# A nanobody on a basic strand and a greasy helix: a stepwise redesign

The target is the Transcriptional coactivator p15 (PC4) C-terminal domain-containing protein from Autobranchia, a group of bivalve molluscs. The site joins two surfaces. One is a set of strands where apolar Phe17, Trp34, Leu36 and Leu41 sit among basic Arg14, Lys16, Lys21 and Lys40. The other is a helix that offers Val128, Val131, Ile132 and Phe135, with Lys124 close by. A binder has to cover the apolar patches while coping with all that positive charge.

Nothing here was measured at the bench: the structures and the binding outcomes are both computed.

Target sequence: MTSSSSCGSIGFHRSKFVQAKEWKDQIRIDVREWELKDGKLIPTRKGISLSLNRWKLLTNSFDKLDQALAEQKDHSSHLGRNVYSSVQARANCVNIRQYWLPPNETEVVPTRKGITLRPGEYAKLKDVASVIGDFVPELNSIVPCPYSSDHQNQLGFLRCSECNPDNFLVW

The binder is a nanobody, numbered sequentially along its chain rather than by an antibody scheme.

Starting binder sequence: QVQLQESGGGLVQAGGSLRLSCAASGSILRLNPAGWYRQAPGKQREFVAISGLLSTKYAGSVKGRFTISRDNAKNTVYLQMNSLEPEDTAVYYCNVIRGDEDYWGQGTQVTVSA

Computed backbone of the complex, before any changes:
Amino acid sequence: MTSSSSCGSIGFHRSKFVQAKEWKDQIRIDVREWELKDGKLIPTRKGISLSLNRWKLLTNSFDKLDQALAEQKDHSSHLGRNVYSSVQARANCVNIRQYWLPPNETEVVPTRKGITLRPGEYAKLKDVASVIGDFVPELNSIVPCPYSSDHQNQLGFLRCSECNPDNFLVW
Amino acid sequence: QVQLQESGGGLVQAGGSLRLSCAASGSILRLNPAGWYRQAPGKQREFVAISGLLSTKYAGSVKGRFTISRDNAKNTVYLQMNSLEPEDTAVYYCNVIRGDEDYWGQGTQVTVSA
Repeated sequence: MTSSSSCGSIGFHRSKFVQAKEWKDQIRIDVREWELKDGKLIPTRKGISLSLNRWKLLTNSFDKLDQALAEQKDHSSHLGRNVYSSVQARANCVNIRQYWLPPNETEVVPTRKGITLRPGEYAKLKDVASVIGDFVPELNSIVPCPYSSDHQNQLGFLRCSECNPDNFLVW
Repeated sequence: QVQLQESGGGLVQAGGSLRLSCAASGSILRLNPAGWYRQAPGKQREFVAISGLLSTKYAGSVKGRFTISRDNAKNTVYLQMNSLEPEDTAVYYCNVIRGDEDYWGQGTQVTVSA
């Protein structure tokens, strides 16, 4: 029985790539769909660029994402500011995506800035994560914002635009 | 300044094999997608193969015969070409994509004789 894939399109000409890139003197990890169009590979808008902090939090969420996939349960992990990793049990996929809170609403909604990974693609992302520190050594010294000493108390956490998922005014 | 240097081209008989190499300056091959394109006389440049960290893709005409690989310690990407046909005759170009910039080598000639 083939299940309907709502994680993303299945296409002969689609590829998902991870790359490091520099933007405003910061290294970012870009996870993005690329498409073969008229004989040339080009990047699409289906992707997300993660700071090293958010990348580290993503890798810290792998155990919970794995458990959610195995148990067929929904799960969501905050990666900083308006970015989350999640499992949508009905779709059997991992999602890494930016969200926003519409005016006068109480629930956030997804934006187009994100990527959805089938379990095999997610497994390859984990493979990349296991070796990426050899290529981006800056990751070895990162302490994610929520784990820093000045954010372990309630006041530091509540004031941080990155750590506090309810700080919508800075989104 | 990114420099890409292809090598390994030459003349080979149909059915033979060649291995192309592309040595990159600096660490540009660290995480960036890298691949191969080719251009036969009078034709547009066409995609051959690309290697990213999550996936590898091949043009349909070379799938099963060509294999792309990379050695990040040597900052080099390779194209192993087996079962070569005269239709594979072309100049082969190494390509690295960094951000919105494409970087290209000068090319290496592959000629496959009947």

In the starting model, CDR1 places Arg30 on the target's Phe135, Leu31 on Ala20 and Ile132, and Pro33 on Phe17 and Gln19. In CDR2, Leu53 meets Val128, Leu54 spans the strand and the helix, and Ser55 hydrogen-bonds to the backbone of Lys16. In CDR3, Ile97 covers Trp34 and Asp102 forms a salt bridge with Lys40. This design is the first reference.

## Step 1: Leu54Ser/Asp102Asn

Introducing Leu54Ser/Asp102Asn into the binder is predicted to lower its affinity for the target by a large margin. In the reference, CDR2 Leu54 touches the target's Lys16, Phe17, Val18, Lys124 and Leu125, while CDR3 Asp102 pairs with Lys40. The variant's pose is too uncertain to read new contacts. A likely factor is that asparagine has no charge with which to keep the salt bridge, but the two mutations cannot be separated. The reference stays.

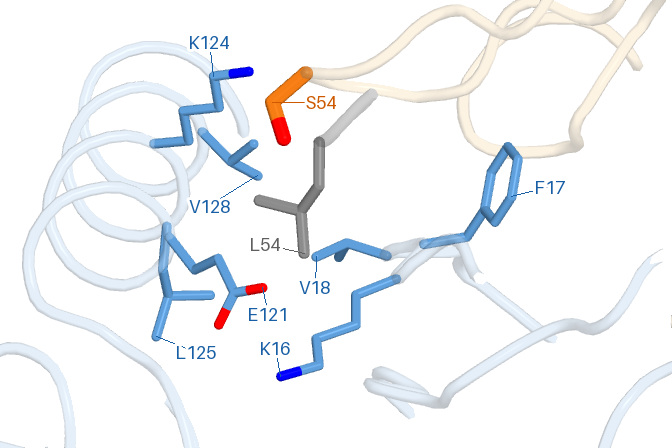
Leu54Ser laid onto the earlier design's pose, with the old side chain gray, the new one orange and target residues including Phe17, Lys124 and Val128 blue. These views use one predicted model apiece and draw its polar contacts as dashes; the description keeps to bonds found in a majority of the models.

## Step 2: Arg30Ile/Ser51Lys/Asp102Asn

Arg30Ile/Ser51Lys/Asp102Asn is predicted to weaken binding greatly. CDR1 Arg30 lies on the target's Phe135 and its side chain hydrogen-bonds to that residue's backbone. CDR2 Ser51 only grazes Phe17, and Asp102 holds Lys40. The model does not settle on a placement for the new side chains. Isoleucine cannot make a side-chain hydrogen bond, which may contribute, though the loss belongs to the trio. The reference is unchanged.

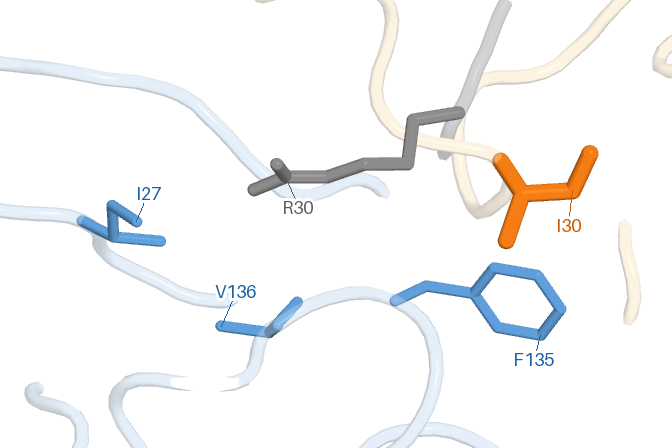
Arg30Ile beside the target's Ile27, Phe135 and Val136.

## Step 3: Leu31Gln/Leu54Trp/Lys57His

My guess is that Leu31Gln/Leu54Trp/Lys57His strongly weakens binding, as the computation predicts. CDR1 Leu31 rests on the target's Ala20 and Ile132, and CDR2 Leu54 on the Phe17 and Lys124 region. Lys57, also in CDR2, makes only light contact with the stretch from Gly11 to Ser15. No reliable contacts can be given for the replacements. Glutamine probably suits apolar Ala20 and Ile132 less well than leucine, but nothing here divides the blame among the three. The reference stays.

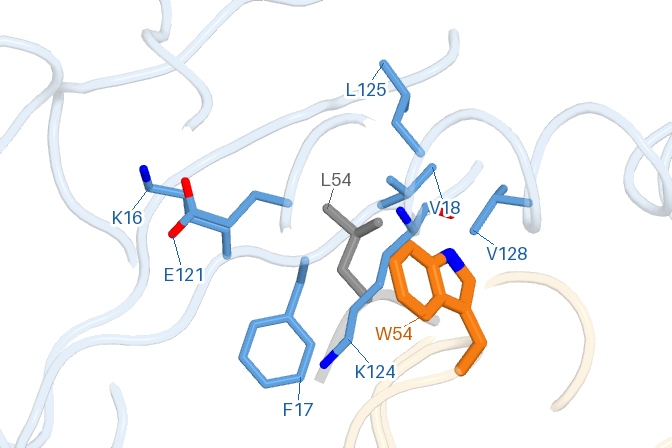
Leu54Trp laid onto the earlier design's pose, near the target's Phe17, Val18, Lys124 and Val128.

## Step 4: Leu53His/Ile97Leu

Introducing Leu53His/Ile97Leu into the binder is predicted to lower its affinity for the target sharply. CDR2 Leu53 packs against the target's Val128, and CDR3 Ile97 against Trp34. The modelled interface is no longer well defined after the change. Histidine is more polar than leucine and so probably a poorer partner for Val128. Ile97Leu keeps the apolar character, yet its own effect remains unknown. The reference carries on unaltered.

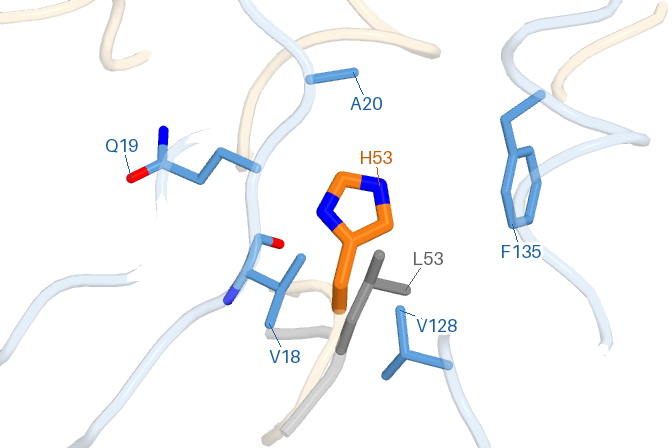
Leu53His near the target's Val18, Ala20, Val128 and Phe135.

## Step 5: Pro33His/Leu53Tyr/Asp102Ser

Pro33His/Leu53Tyr/Asp102Ser is predicted to weaken binding by a wide margin. CDR1 Pro33 covers the target's Phe17 and Gln19, Leu53 touches Val128, and Asp102 bridges to Lys40. The new residues have no trustworthy position. Serine, being neutral, cannot replace the salt bridge to Lys40, a plausible part of the loss; the histidine and tyrosine may matter just as much. The reference stays.

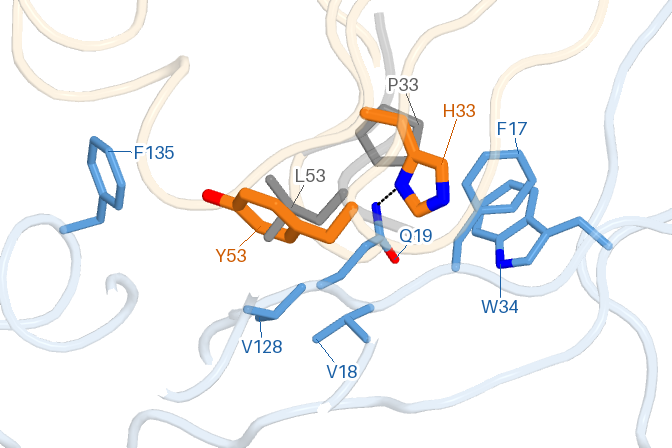
Pro33His and Leu53Tyr near the target's Phe17, Gln19, Trp34 and Val128.

## Step 6: Leu31Thr

My guess is that Leu31Thr weakens binding considerably, in line with the prediction. This mutation stands alone, so the large loss belongs to position 31. Leu31 sits in CDR1 against the target's Ala20 and Ile132; where Thr31 goes is unclear. Threonine is smaller and more polar, so it probably offers less apolar cover here. The reference is kept.

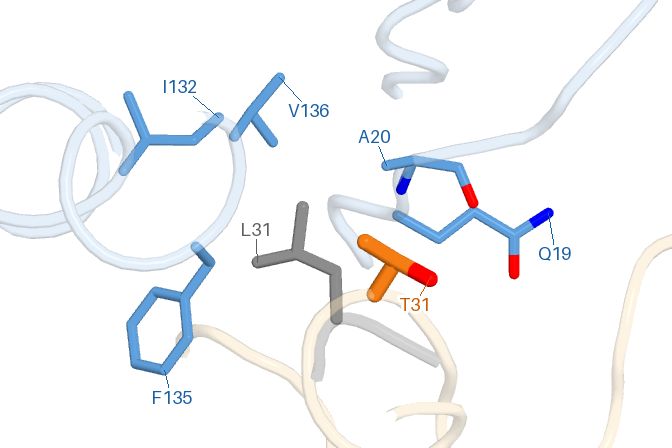
Leu31Thr laid onto the earlier design's pose, near the target's Ala20, Ile132 and Phe135.

## Step 7: Ser51Arg/Lys57Arg

Introducing Ser51Arg/Lys57Arg into the binder is predicted to lower its affinity for the target severely. Both residues are in CDR2 at the edge of the contact: Ser51 lightly touches the target's Phe17, and Lys57 skims Gly11, Phe12, Arg14 and Ser15. The variant gives no dependable view of either arginine. Position 51 gains a positive charge near a target surface that already holds Arg14 and Lys16, so repulsion is a reasonable suspicion. The reference stays.

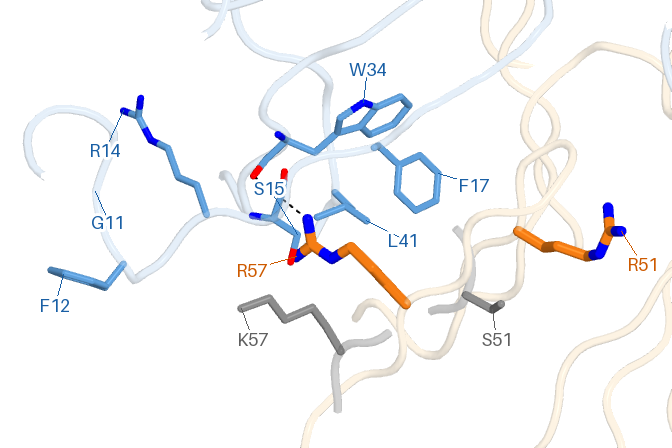
Ser51Arg and Lys57Arg near the target's Phe12, Arg14, Phe17 and Leu41.

## Step 8: Leu54Ser

Leu54Ser is predicted to weaken binding, a plain loss rather than a drastic one. Here the CDR2 mutation from step 1 is tested by itself. Leu54 reaches Lys16, Phe17, Val18, Lys124 and Leu125 on the target, and the serine's contacts cannot be resolved. The smaller, polar side chain likely surrenders apolar contact. The reference does not move.

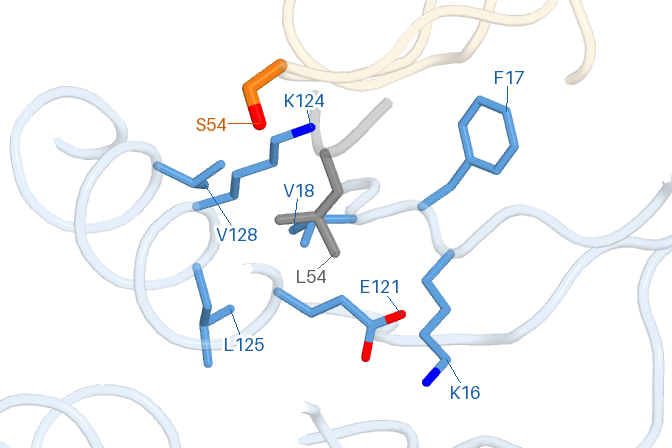
Leu54Ser laid onto the earlier design's pose, near the target's Lys16, Phe17, Lys124 and Leu125.

## Step 9: Ser55Gly

My guess is that Ser55Gly weakens binding heavily, which is also the computed result. In CDR2, the side chain of Ser55 hydrogen-bonds to the backbone of the target's Lys16. Glycine has no side chain to make that bond, and this probably underlies at least part of the loss, although the variant's own pose is unsettled. The reference stays.

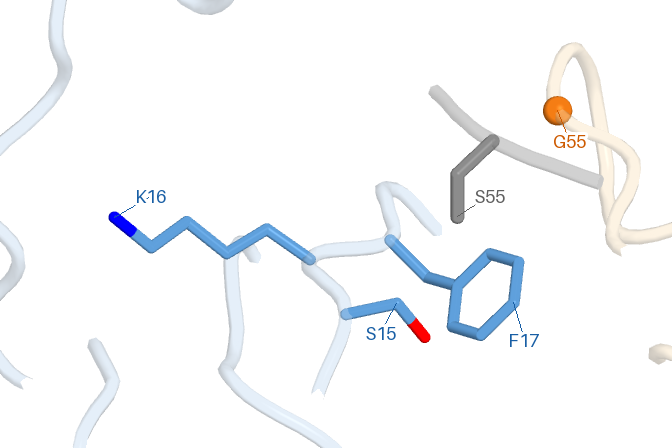
Ser55Gly near the target's Ser15, Lys16 and Phe17.

## Step 10: Leu54Gly/Lys57Met

Introducing Leu54Gly/Lys57Met into the binder is predicted to raise its affinity for the target, a plain gain. Gly54 keeps only a slight touch on the target's Val128, giving up leucine's wide contact. Met57, in contrast, now packs on Ser15 and Leu41, where Lys57 had little hold. Neighbouring Leu53 also gains Gln19 and Ala20. Uncharged, apolar methionine may suit Leu41 better than lysine does, but the pair must share the credit. This design becomes the reference.

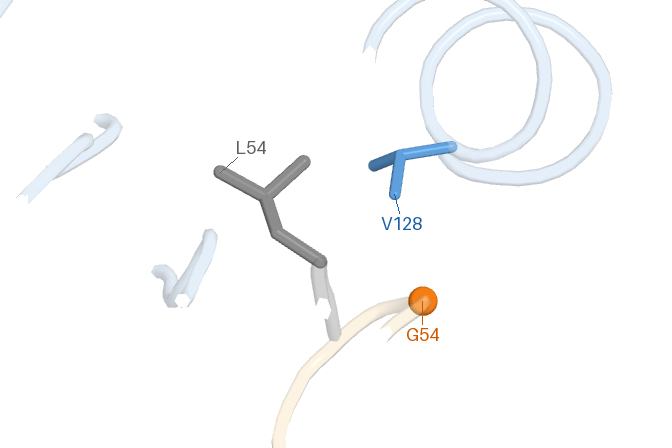
Leu54Gly near the target's Val128, with the old binder laid onto the new pose.

## Step 11: Ile28Thr/Leu31Thr/Gly99Asn

Ile28Thr/Leu31Thr/Gly99Asn is predicted to improve binding by a large margin. CDR1 Leu31 has been touching the target's Ala20 and Glu22; Thr31 meets Gln19, Ala20 and Phe135, and its side chain hydrogen-bonds to the backbone of Ala20. CDR3 Gly99 had no steady contact, whereas Asn99 hydrogen-bonds through its side chain to the backbone of Glu22. Position 28 stays without steady contact. Leu53 gives up Val18 and Gln19 but regains Val128.

The new polar side chains plausibly help by supplying hydrogen bonds. Leu31Thr alone fared badly on the starting design, so its value seems to depend on its surroundings, and no single mutation here can claim the gain. The trio is carried forward as the reference.

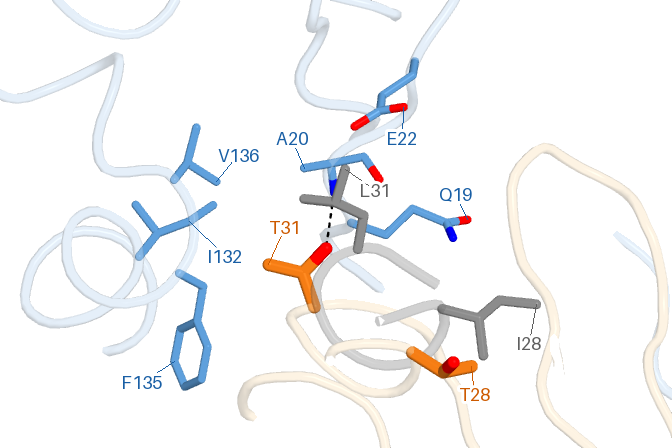
Ile28Thr and Leu31Thr near the target's Gln19, Ala20, Glu22 and Phe135.

## Step 12: Gly54Ala

My guess is that Gly54Ala leaves binding essentially unchanged, as predicted. In CDR2, Gly54 brushes the target's Lys124 and Val128; Ala54 does much the same and adds a light touch on Asp127. Asn99 loses its packing on Glu22. One extra methyl group is a small change, which fits the flat result. The reference keeps Gly54.

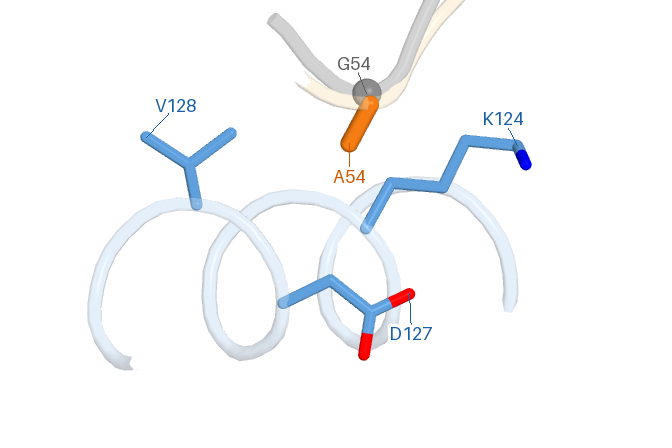
Gly54Ala near the target's Lys124, Asp127 and Val128.

## Step 13: Arg30Lys/Thr31Pro

Introducing Arg30Lys/Thr31Pro into the binder is predicted to lower its affinity for the target dramatically. In CDR1, Arg30 packs on the target's Phe135, hydrogen-bonds to its backbone and pairs with Glu138; Lys30 keeps only the packing. Pro31 still meets Ala20 and Phe135 but loses Gln19 and the hydrogen bond to Ala20's backbone. Asn32 and the backbone of Ile97 also lose hydrogen bonds to Gln19, while Ser55 gains one to Ser15. Proline's side chain cannot hydrogen-bond, a probable contributor, but Arg30Lys may share the fault. The reference stays.

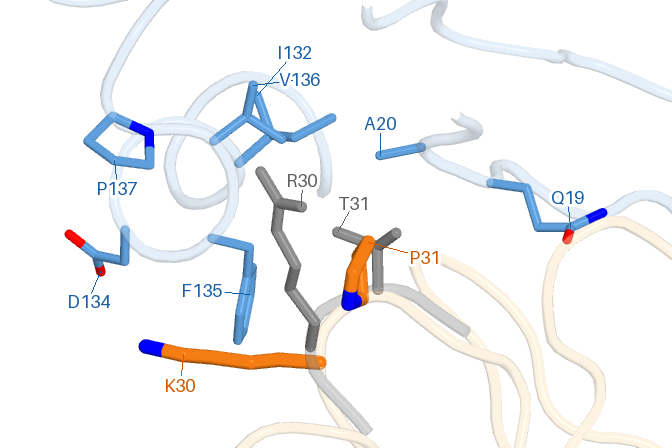
Arg30Lys and Thr31Pro near the target's Gln19, Ala20, Ile132 and Phe135.

## Step 14: Pro33Leu

Pro33Leu is predicted to improve binding, a plain gain from one mutation. CDR1 Pro33 packs only on the target's Gln19 in the current reference; Leu33 covers Phe17, Gln19 and Trp34. Asp100 also comes to rest on Lys21. The price is two hydrogen bonds to Gln19, from Asn32 and from the backbone of Ile97. The larger apolar side chain probably earns more from the two aromatic residues than those bonds were worth. Leu33 joins the reference.

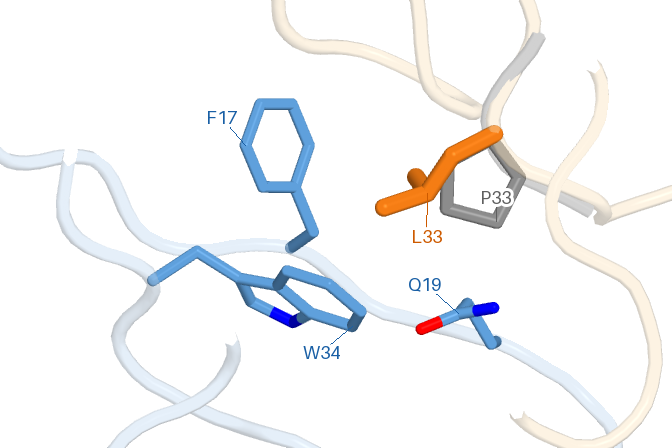
Pro33Leu near the target's Phe17, Gln19 and Trp34.

## Step 15: Asn99Arg

My guess is that Asn99Arg weakens binding, and the model predicts a plain loss. Asn99, in CDR3, hydrogen-bonds to the backbone of the target's Glu22; Arg99 instead forms a salt bridge with Glu22. Opposite charges do meet, yet Phe47 loses Leu41 and Asp100 loses Lys21. Perhaps the bulkier arginine costs more around it than its new pairing returns. The reference retains Asn99.

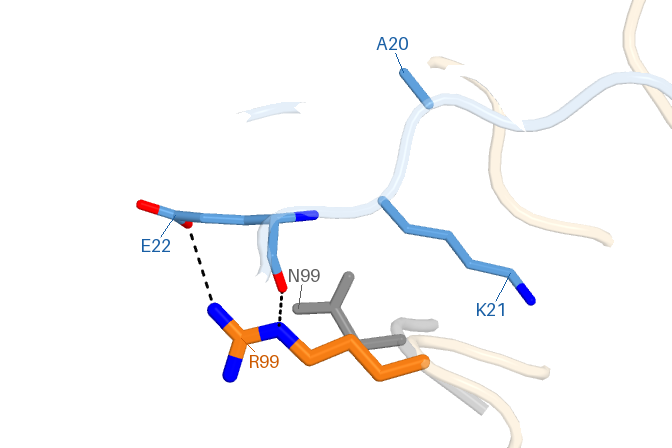
Asn99Arg near the target's Ala20, Lys21 and Glu22.

## Step 16: Gly54Arg/Tyr58Arg

Introducing Gly54Arg/Tyr58Arg into the binder is predicted to lower its affinity for the target by a large amount. CDR2 Gly54 lightly touches the target's Lys124 and Val128, and Tyr58 has no steady contact. Neither arginine can be placed with confidence. Arg54 would put positive charge close to Lys124, a likely source of repulsion, but the share of Tyr58Arg is unknown. The reference remains.

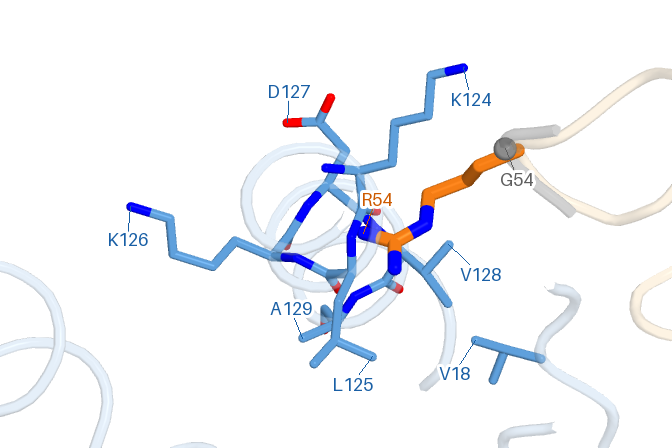
Gly54Arg laid onto the earlier design's pose, near the target's Lys124, Lys126, Asp127 and Val128.

## Step 17: Met57Leu

Met57Leu is predicted to have next to no effect on binding. CDR2 Met57 packs on the target's His13, Arg14, Ser15 and Leu41; Leu57 keeps Arg14 and Ser15 and exchanges the other two for Leu36. Both side chains are apolar and similar in size, which probably explains the tie. Met57 stays in the reference.

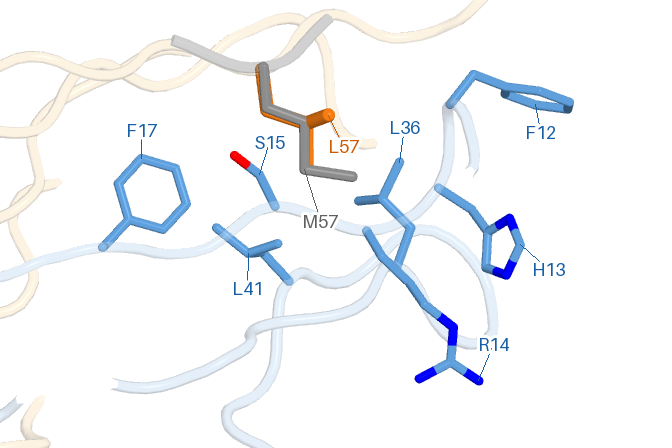
Met57Leu near the target's His13, Arg14, Leu36 and Leu41.

## Step 18: Thr31Val/Ile50Pro/Met57Val

My guess is that Thr31Val/Ile50Pro/Met57Val weakens binding very substantially, as predicted. CDR1 Thr31 packs on the target's Gln19, Ala20, Ile132 and Phe135 and its side chain hydrogen-bonds to Ala20's backbone; Val31 has only faint contacts around Ala20 and Glu22. In CDR2, Pro50 still touches Phe17 and Leu41, while Val57 leaves its former partners for Phe17. Leu53 loses Val128 and Val131. Valine cannot make threonine's hydrogen bond, a likely part of a loss that all three mutations share. The reference stands.

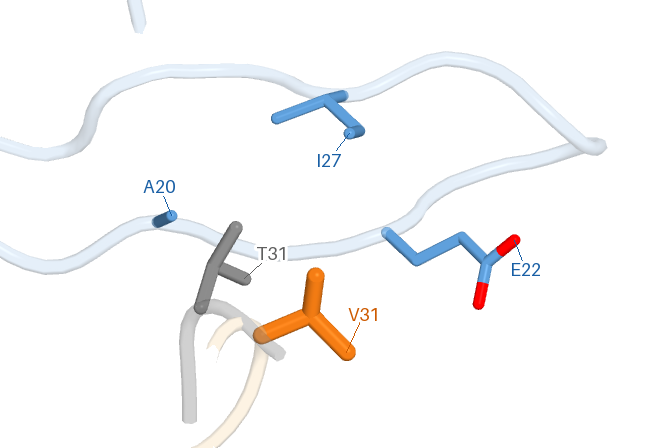
Thr31Val near the target's Ala20, Glu22 and Ile27, with the old binder laid onto the new pose.

## The overall best

The best design is the reference set at step 14. It differs from the start by Ile28Thr, Leu31Thr, Pro33Leu, Leu54Gly, Lys57Met and Gly99Asn, and its predicted gain over the start is large.

Final binder sequence: QVQLQESGGGLVQAGGSLRLSCAASGSTLRTNLAGWYRQAPGKQREFVAISGLGSTMYAGSVKGRFTISRDNAKNTVYLQMNSLEPEDTAVYYCNVIRNDEDYWGQGTQVTVSA

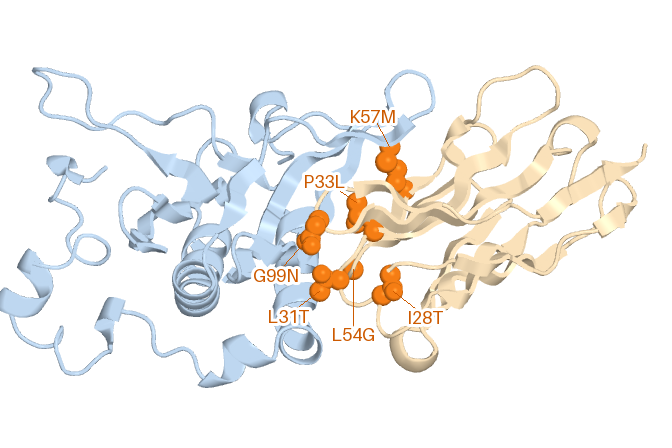
The whole final complex, with the target pale blue, the binder pale orange and the side chains that differ from the start as orange spheres.

## What this target wants from a binder

The predictions favor an apolar core. Leucine at position 33 has the clearest support: alone, it improves on proline by reaching the target's Phe17 and Trp34. Position 57 favors a mid-sized apolar side chain, with methionine and leucine nearly equal; valine, histidine and arginine appear only in losing combinations. Leu53 on the helix and Ile97 on Trp34 look worth keeping, though their replacements were never tested alone.

Polar groups pay where they meet the target's backbone. Asn99, facing Glu22, is favored over arginine in a direct comparison. Ser55 is best kept on the evidence of its glycine variant, even though its bond to Lys16 is absent from the final model. Thr31 suits the later design, but the same residue hurts the starting one, so it should be judged in context.

Charge needs care. Asp102 opposite Lys40 appears valuable, although each of its losses came with other mutations. Arg30 on Phe135 carries the same caveat. Position 54 tolerates glycine or alanine in the improved design. Added positive charge at positions 51 and 54, near Lys16 and Lys124, is best avoided, again on evidence from combinations. Whether any of these nanobodies truly binds remains unknown.